# A nanobody against the terminase small subunit

The binder covers a mostly helical surface of the terminase small subunit from Pseudomonadota, where alanines and larger aliphatic side chains lie among polar groups and beside a short loop.

Target sequence: MRPRNEEASMLSRELDILMGERQRLLEVVGAAAALIASLDSRALPPTAVKSADLVATSINALSDETLRDALAAVRAEIEDGEPDDGEREGERVVSH

Starting nanobody (VHH): EVQLVESGGGLVQAGGSLRLSCVASGITISGSVMAWYRQPPGNERDWVATIIAGFARYADSVKGRFTVSRDNAKNTLYLQMNSLEPEDTATYYCWDFSRRIWGQGTLVTVSS

This is the structural model for those sequences.
């Protein structure tokens, strides 16, 4: 049996792996929202509109914390090559 | 049936501000992709802004001056328009992305 400190270390490692996977999924969620926001539904076939609606509904079913994290993930991904002067949230408008 | 009702339009001087509202019924706007369009006199409808899950995207001509937002408790979409210019004169429409439904529109006139 391993000591209690070693068990906590193993749990911490597993948490790090799961948090990394969560981050990747949040990036997908944020990218999907950005993609849909760039589309004109007047020019889309009905099946594409229905799929976009399902994505939007699924995203809006996430908790407020998860949505906030997803929006932050997209902002960080977009700003990887930008100056850090973007600490201000005004570079992308987030509405509530 | 889904209905969208815009309001808040009016006459405003250049440089002024105005907030438009779009009250929705038959849908929950927090779960929908919503947009604002505008139709200048004698022209086609132009895209202004789209909001999904707190993410908003704007046409270049209004970026930095207009802000879209929602009040989920009132099922209402807003468009805050600042630093208005005569070129912003148009009838403004709320749009439901999925259902492809317009509101009746609200007229904004910006005088110089």
């Amino acid at each position: 049996m391993r000591p209690r400190n070693e068990e906590a270390s193993m749990l911490s490692r597993e948490l790090d792996i799961l948090m990394g996977e969560r981050q990747r999924l949040l990036e997908v969620v944020g990218a999907a929202a950005a993609l849909i926001a760039s589309l004109d539904s007047r020019a889309l076939p009905p099946t594409a509109v229905k799929s976009a609606d399902l994505v939007a509904t699924s995203i809006n079913a996430l908790s407020d914390e998860t949505l906030r994290d997803a929006l932050a993930a997209v902002r960080a991904e977009i700003e990887d090559g930008e100056p850090d002067d973007g600490e201000r949230e005004g570079e992308r408008v987030v509405s509530h | 049936e889904v209905q969208l009702v815009e309001s808040g339009g009016g006459l405003v001087q250049a440089g002024g501000s105005l907030r438009l509202s779009c009250v929705a019924s038959g849908i929950t706007i927090s779960g929908s992709v919503m947009a604002w369009y505008r139709q200048p006199p004698g022209n086609e409808r132009d895209w202004v802004a789209t909001i999904i899950a707190g993410f908003a995207r704007y046409a270049d001509s209004v970026k930095g001056r207009f802000t879209v937002s929602r009040d989920n408790a009132k099922n209402t979409l807003y468009l805050q328009m600042n630093s208005l210019e005569p070129e912003d004169t148009a009838t403004y429409y709320c749009w439901d992305f999925s259902r492809r439904i317009w509101g009746q529109g609200t007229l904004v006139t910006v005088s110089s």

All structures and outcomes here come from computation, with nothing measured by experiment. Numbering is sequential along each chain and follows no antibody scheme. Each step mutates the reference, meaning the best binder so far.

## CDR3 and its neighboring loops

Step 1 is S30T+S98L. The backbone of binder Ser30 hydrogen-bonds to target Asn60, and Ser98 in CDR3 hydrogen-bonds to target Asp53. Predicted direction for binding: essentially none, so the starting design remains the reference. Leu98 lies against target Val49, Lys50 and Asp53, while Thr30 only grazes Asn60 in a shifted pose. Added packing may offset the lost hydrogen bonds.

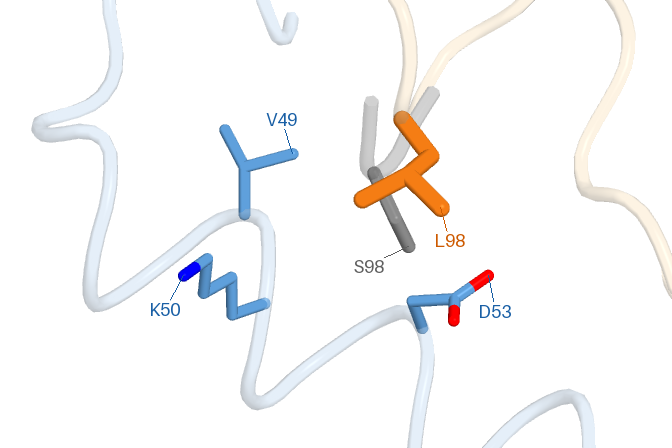
S98L, with the old side chain gray, the new one orange and target Val49, Lys50 and Asp53 blue. These views use one predicted model apiece and draw its polar contacts as dashes; the description keeps to bonds found in a majority of the models.

Step 2, F97Y+S98Y, replaces Ser98 and its neighbor Phe97, which nestles among target Ile36, Leu39, Ser41, Val49 and Ala52. Computationally, this binder compares very unfavorably with the reference. No reliable pose emerges. The largely nonpolar pocket may resist a hydroxyl, though either tyrosine could be responsible.

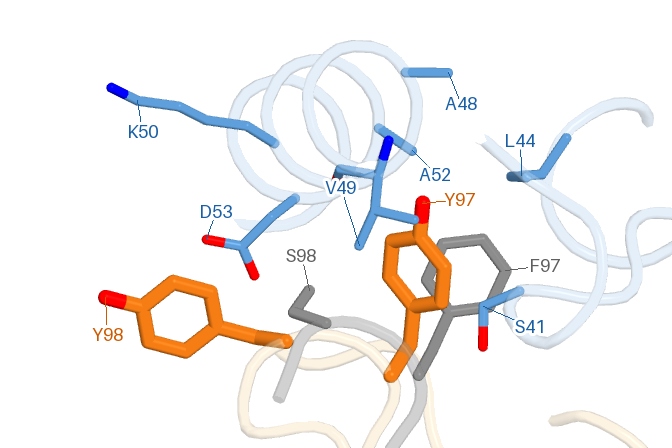
F97Y+S98Y overlaid on the reference pose, near target Ser41, Val49 and Asp53.

Step 3 is A53I+Y58H in CDR2. Ala53 brushes target Ile59, Asn60, Leu67 and Leu71, and Tyr58 has no lasting contact. Judged against the reference, the predicted hold is far looser. The binder cannot be placed with confidence; isoleucine may be too bulky for the space around alanine.

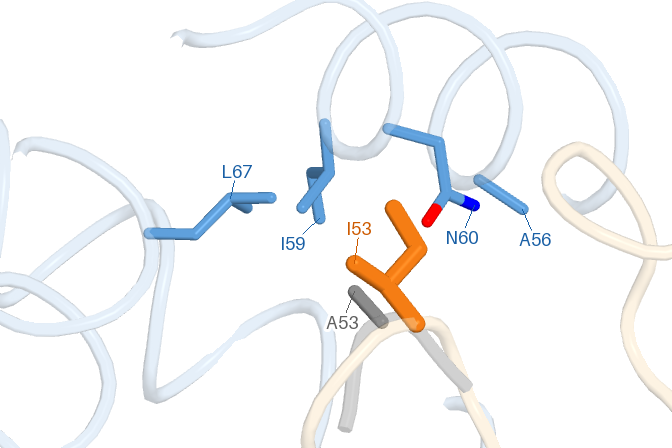
A53I overlaid on the reference pose, near target Ile59, Asn60 and Leu67.

Step 4 is G31T+S32V+S98R. In CDR1, the Gly31 backbone bonds to target Thr57 and Ser32 skims target Asn60; Ser98 bonds to target Asp53. Our model suggests that recognition is about unchanged, and the reference stays. Arg98 forms a salt bridge with Asp53, and the Thr31 backbone bonds to Asn60. The charges are complementary, but this combination shows no net benefit.

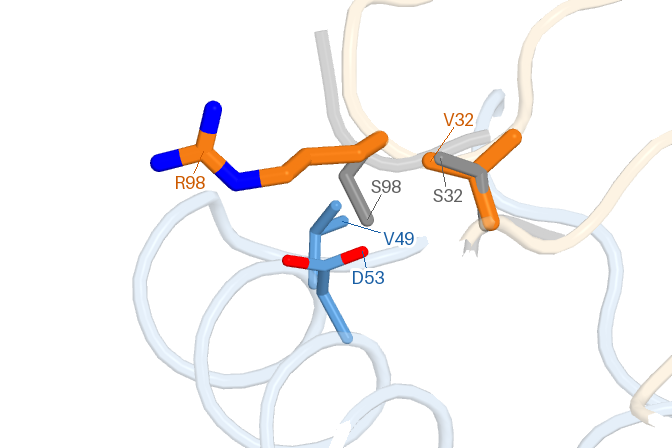
S98R and S32V with target Val49 and Asp53.

Step 5, S30I+A53G+S98H, replaces the serines bonded to target Asn60 and Asp53 and removes the lightly touching methyl of binder Ala53. If these mutations are introduced, the predicted verdict is severe impairment. There is no dependable pose to explain it, although glycine might make CDR2 too flexible.

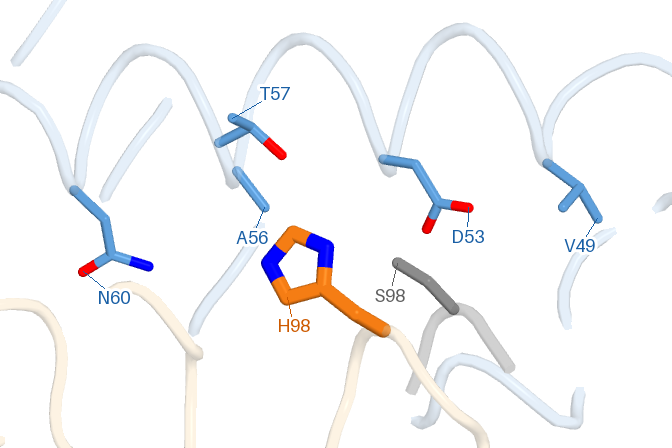
S98H with target Val49, Asp53 and Thr57.

Step 6, F97M+S98H, changes the binder's pocket-filling ring and the serine facing target Asp53. Computed for this pair: much weaker binding. The pose is uncertain. Flexible methionine may fill the pocket less well than a flat ring, but His98, shared with the previous step, is also suspect.

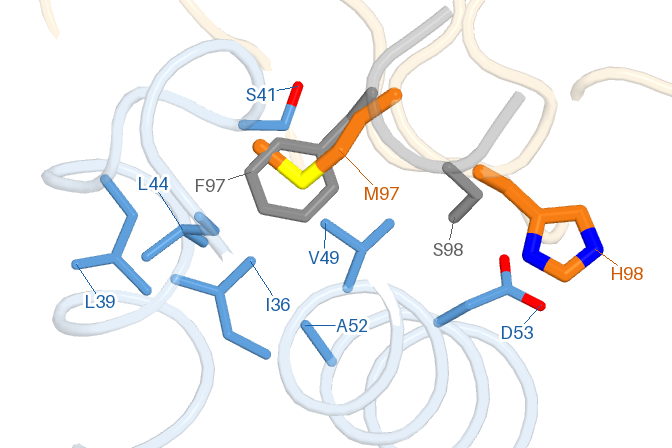
F97M+S98H overlaid on the reference pose, near target Ile36, Leu39, Val49 and Asp53.

## The target's helices and connecting loop

Step 7 is G31T+G54L+S98R. Binder Gly31 and Ser98 bond to target Thr57 and Asp53, while Gly54 scarcely reaches target Leu71. Predicted direction for binding: upward, and this variant becomes the reference.

Leu54 rests against target Leu67 and Arg68, Thr31 meets target Asn60, and Arg98 pairs with Asp53. The pose shifts, bringing binder Ala53 onto Leu67 and costing Ser30 its backbone bond. Leucine plausibly buries surface that glycine leaves open, but step 4 also contains S32V, so the comparison does not isolate G54L.

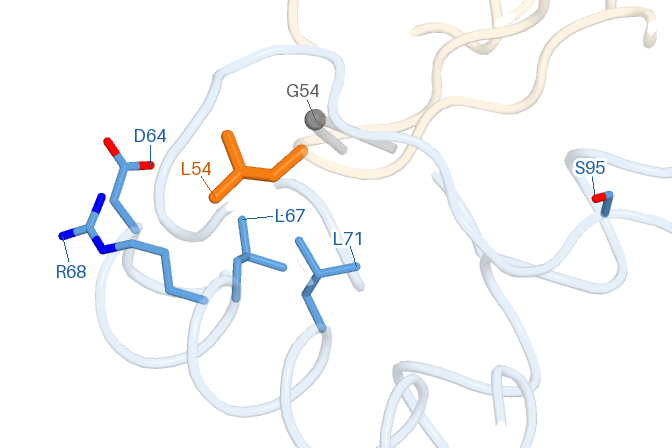
G54L with target Leu67, Arg68 and Leu71.

Step 8 is A53N+F97N+R100L. Binder Ala53 touches target Leu67, Phe97 fills its pocket, and Arg100 bonds to the backbone of target Ser41 and Leu44. Computationally, the variant binds far less favorably than the reference. It has no convincing pose, perhaps because polar amides replace nonpolar contacts and leucine lacks arginine's side-chain hydrogen bonding.

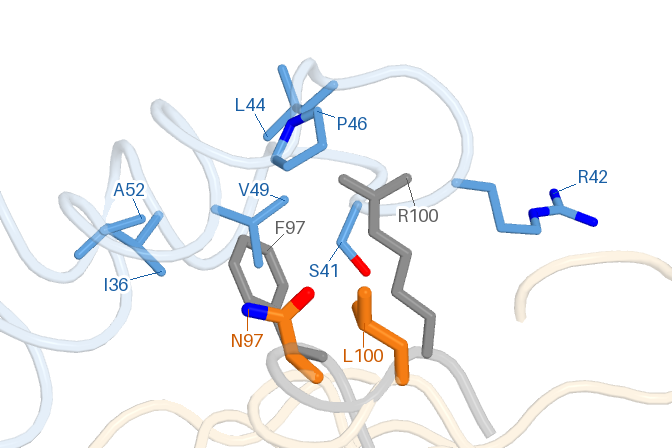
F97N and R100L overlaid on the reference pose, near target Ile36, Ser41 and Leu44.

Step 9 is S32Y+T50Y. Binder Ser32 lightly touches target Asn60, and Thr50 sits against target Ala37. Judged against the reference, the modelled grip is much looser. Placement is unreliable; one or both rings may crowd sites that hold small residues.

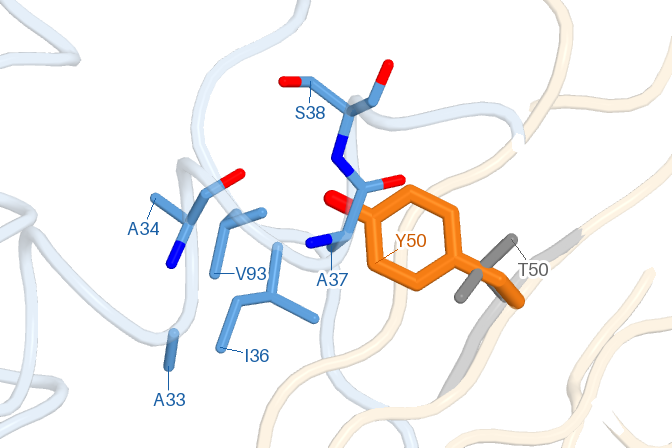
T50Y overlaid on the reference pose, near target Ile36, Ala37 and Ser38.

Step 10, T50Y+A53I+F55N, stays within CDR2. Thr50 meets target Ala37, Ala53 meets target Leu67, and Phe55 covers target Gly30, Ala33, Ala70 and Leu71. Our model suggests that these mutations greatly hinder recognition. No clear pose results. Crowding at positions 50 and 53 and loss of the aromatic cover are all possible causes.

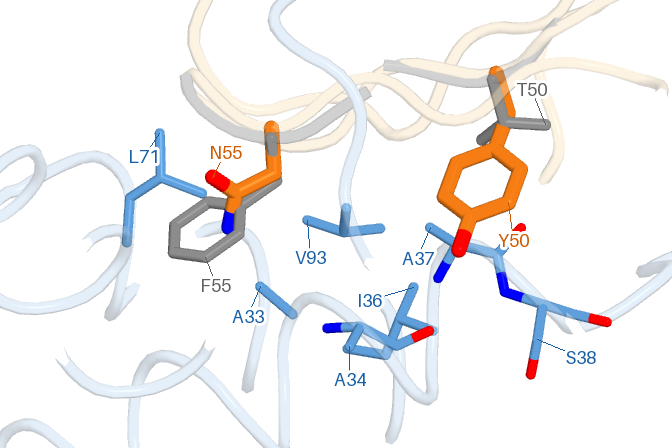
F55N and T50Y overlaid on the reference pose, near target Ala33, Ala37 and Leu71.

Step 11 is S30N+R57I. Binder Ser30 now only grazes target Asn60, and Arg57 lies along target Ala37 and Ser38. With this pair introduced, the expected verdict is a large impairment. The Asn30 backbone bonds to Asn60, but the pose moves, binder Thr31 loses its packing there, and Ile57 retains only Ala37. Arginine's reach may matter, though these modest changes hardly explain so large a drop.

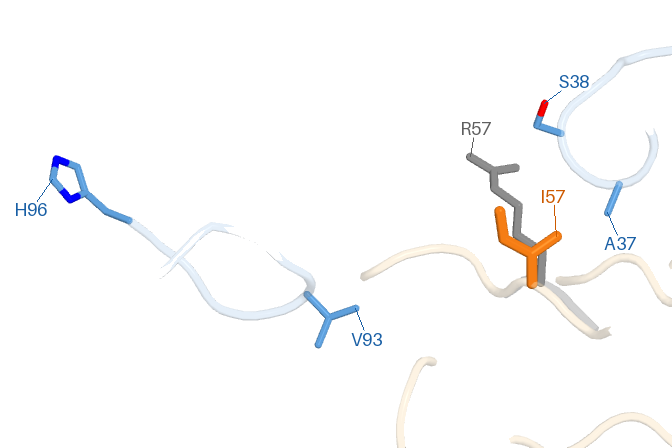
R57I with target Ala37 and Ser38.

Step 12 is T31L+R100F. Binder Thr31 contacts target Asn60, and Arg100 bonds to the target backbone at Ser41 and Leu44. Computed for this variant: far weaker binding. No trustworthy pose is available. A phenyl ring cannot supply arginine's hydrogen bonds, which may contribute alongside the larger residue at 31.

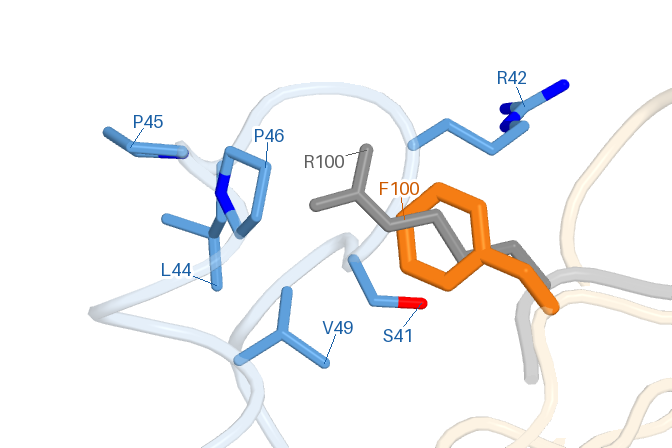
R100F overlaid on the reference pose, near target Ser41, Leu44 and Pro46.

## The CDR2 tip and the Phe97 pocket

Step 13 is S30L+F55Y. Binder Ser30 has little contact with target Asn60, while Phe55 covers target Gly30, Ala33, Ala70 and Leu71. Predicted direction for binding: upward, and both mutations enter the reference.

In a shifted pose, Tyr55 covers target Ala33, Ala34, Ala37 and Leu71, Leu30 reaches target Arg88, and the Thr31 backbone bonds to Asn60. Small alanines probably let a flat ring lie close to the helix, but the gain belongs to the pair.

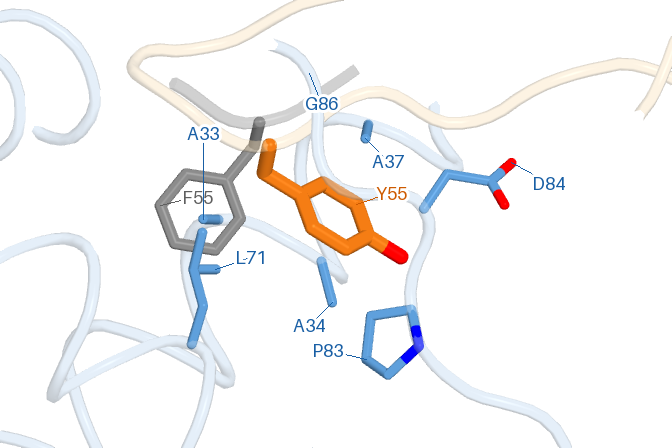
F55Y with target Ala33, Ala34, Ala37 and Leu71.

Step 14 is L54I+F97T+R98F. Binder Leu54 touches target Asp64, Leu67, Arg68 and Arg88, Phe97 occupies its pocket, and Arg98 pairs with target Asp53. Computationally, this binder fares far worse than the reference. Its position is unresolved. Shrinking the pocket residue and removing the positive charge could each be costly.

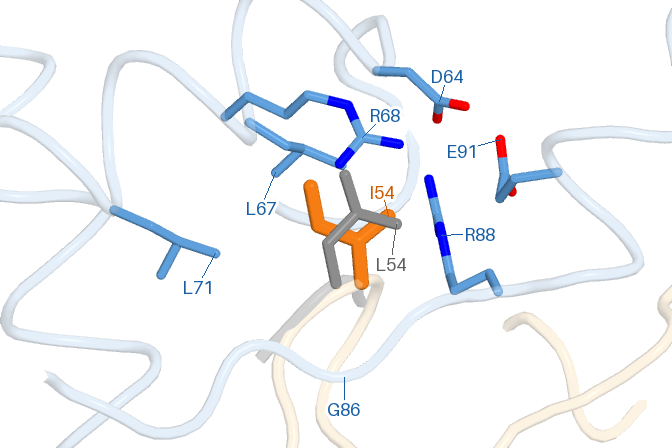
L54I overlaid on the reference pose, near target Asp64, Leu67 and Arg68.

Step 15, Y55N+Y58L+F97M, replaces three binder rings: Tyr55 on the target's alanine patch, Tyr58 with no steady partner, and Phe97 in the pocket. Against the reference, the predicted hold is far looser. No credible pose appears, consistent with lost aromatic packing at 55, 97 or both.

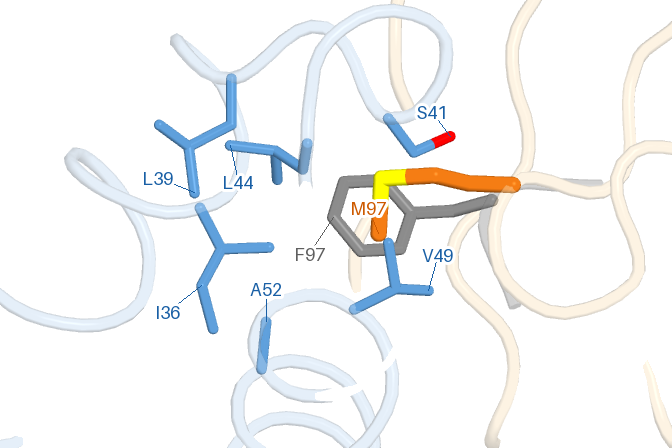
F97M overlaid on the reference pose, near target Ile36, Leu39 and Val49.

## Around target Ser41, Asn60 and Leu67

Step 16 is Y58R+R100Y. Binder Tyr58 still lacks a stable contact, while Arg100 bonds to the backbone of target Ser41 and Leu44. Our model suggests that the pair strongly hinders recognition. Yet Arg58 gains a salt bridge to target Asp84, and Tyr100 keeps the Ser41 bond and meets target Val49. The Leu44 bond disappears, but the contacts do not account for a decline this large.

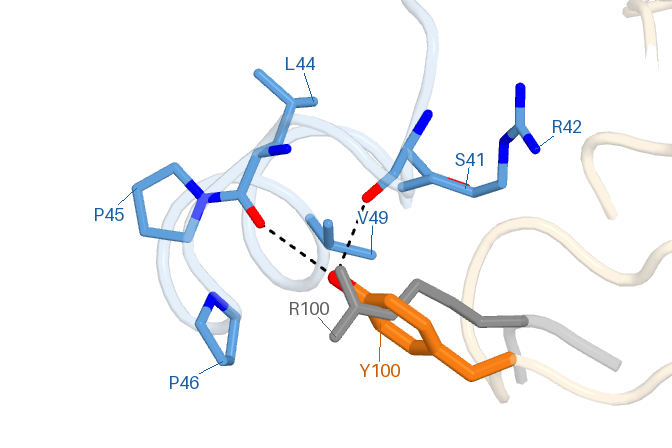
R100Y with target Ser41, Leu44 and Val49.

Step 17 is S32V+L54I. Binder Ser32 skims target Asn60, and Leu54 lies among target Asp64, Leu67, Arg68 and Arg88. If both mutations are introduced, the predicted verdict is improvement, making this the reference.

Val32 packs against target Ala56 and Asn60, and Ile54 against target Leu67 and Leu71. As the pose shifts, binder Ala53 moves to Asn60, while Thr31 loses its bond there and Arg100 its bond to target Leu44. Better nonpolar fit may outweigh these losses. Each mutation appears earlier in a discarded combination, so accompanying changes seem to matter.

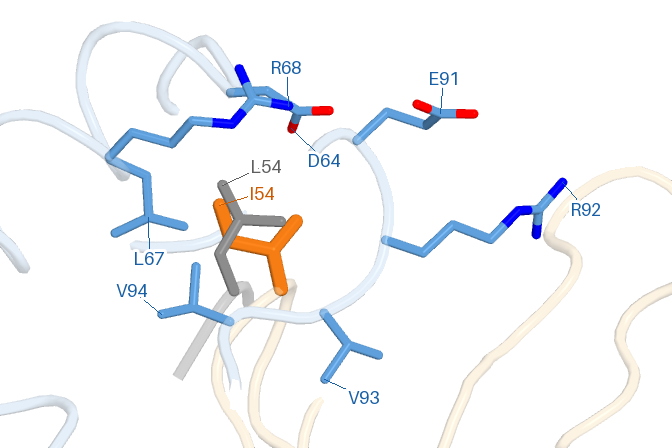
L54I with target Asp64, Leu67 and Arg68.

Step 18 is V33T+I54L+R100K. Binder Val33 touches target Ile36, Ile54 meets target Leu67 and Leu71, and Arg100 engages target Val49 and the Ser41 backbone. Computed for this set: much weaker binding. No pose is well supported. Earlier references tolerate Leu54, so added polarity at 33 or lysine's more limited hydrogen bonding seems the likelier cause.

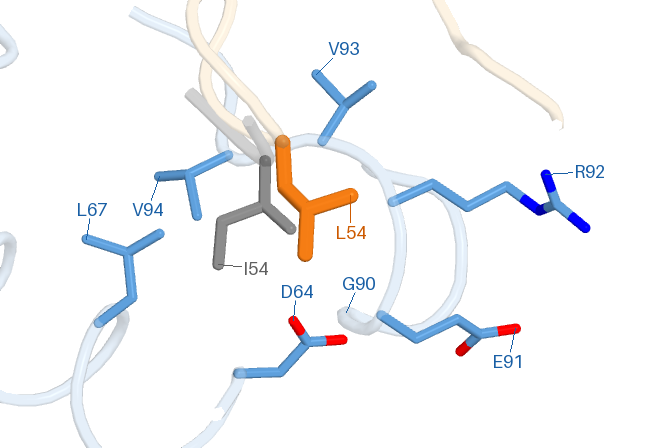
I54L overlaid on the reference pose, near target Asp64 and Leu67.

## The whole interface

The best design comes from step 17 and carries S30L+G31T+S32V+G54I+F55Y+S98R. Its predicted binding is far better than the starting design's, with moderate confidence in the modelled interface.

Final sequence: EVQLVESGGGLVQAGGSLRLSCVASGITILTVVMAWYRQPPGNERDWVATIIAIYARYADSVKGRFTVSRDNAKNTLYLQMNSLEPEDTATYYCWDFRRRIWGQGTLVTVSS

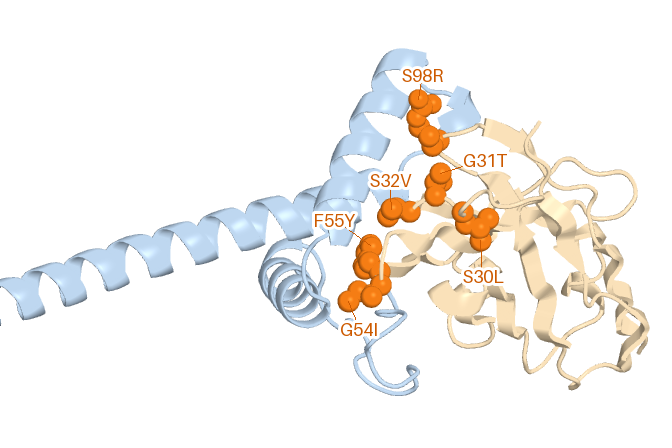
The final complex, with the target pale blue, the binder pale orange and side chains that differ from the start as orange spheres.

The predictions favor a binder with two aromatic anchors: Phe97 in the pocket formed by target Leu39, Ser41, Val49 and Ala52, and a ring at 55 over the alanine patch. Aliphatic side chains extend this packing, with isoleucine or leucine at 54 beside target Leu67, Val32 against target Ala56, and Val33 and Ile52 on target Ile36.

For the polar parts of the surface, the favored design uses Arg98 opposite target Asp53, Arg100 at the target's Ser41 backbone, and Arg57 along target Ala37 and Ser38. Binder Tyr37, Trp95 and Trp102 surround target Arg42, although no step tests them.

The predictions disfavor combinations that replace binder Phe97, Arg57 or Arg100, put asparagine at 55, enlarge Thr50 to tyrosine, or change Ala53. Because every step changes several residues, these are inferences about each position. Overall, they favor adding nonpolar contact around the anchors while keeping the closely approaching positions 50 and 53 small.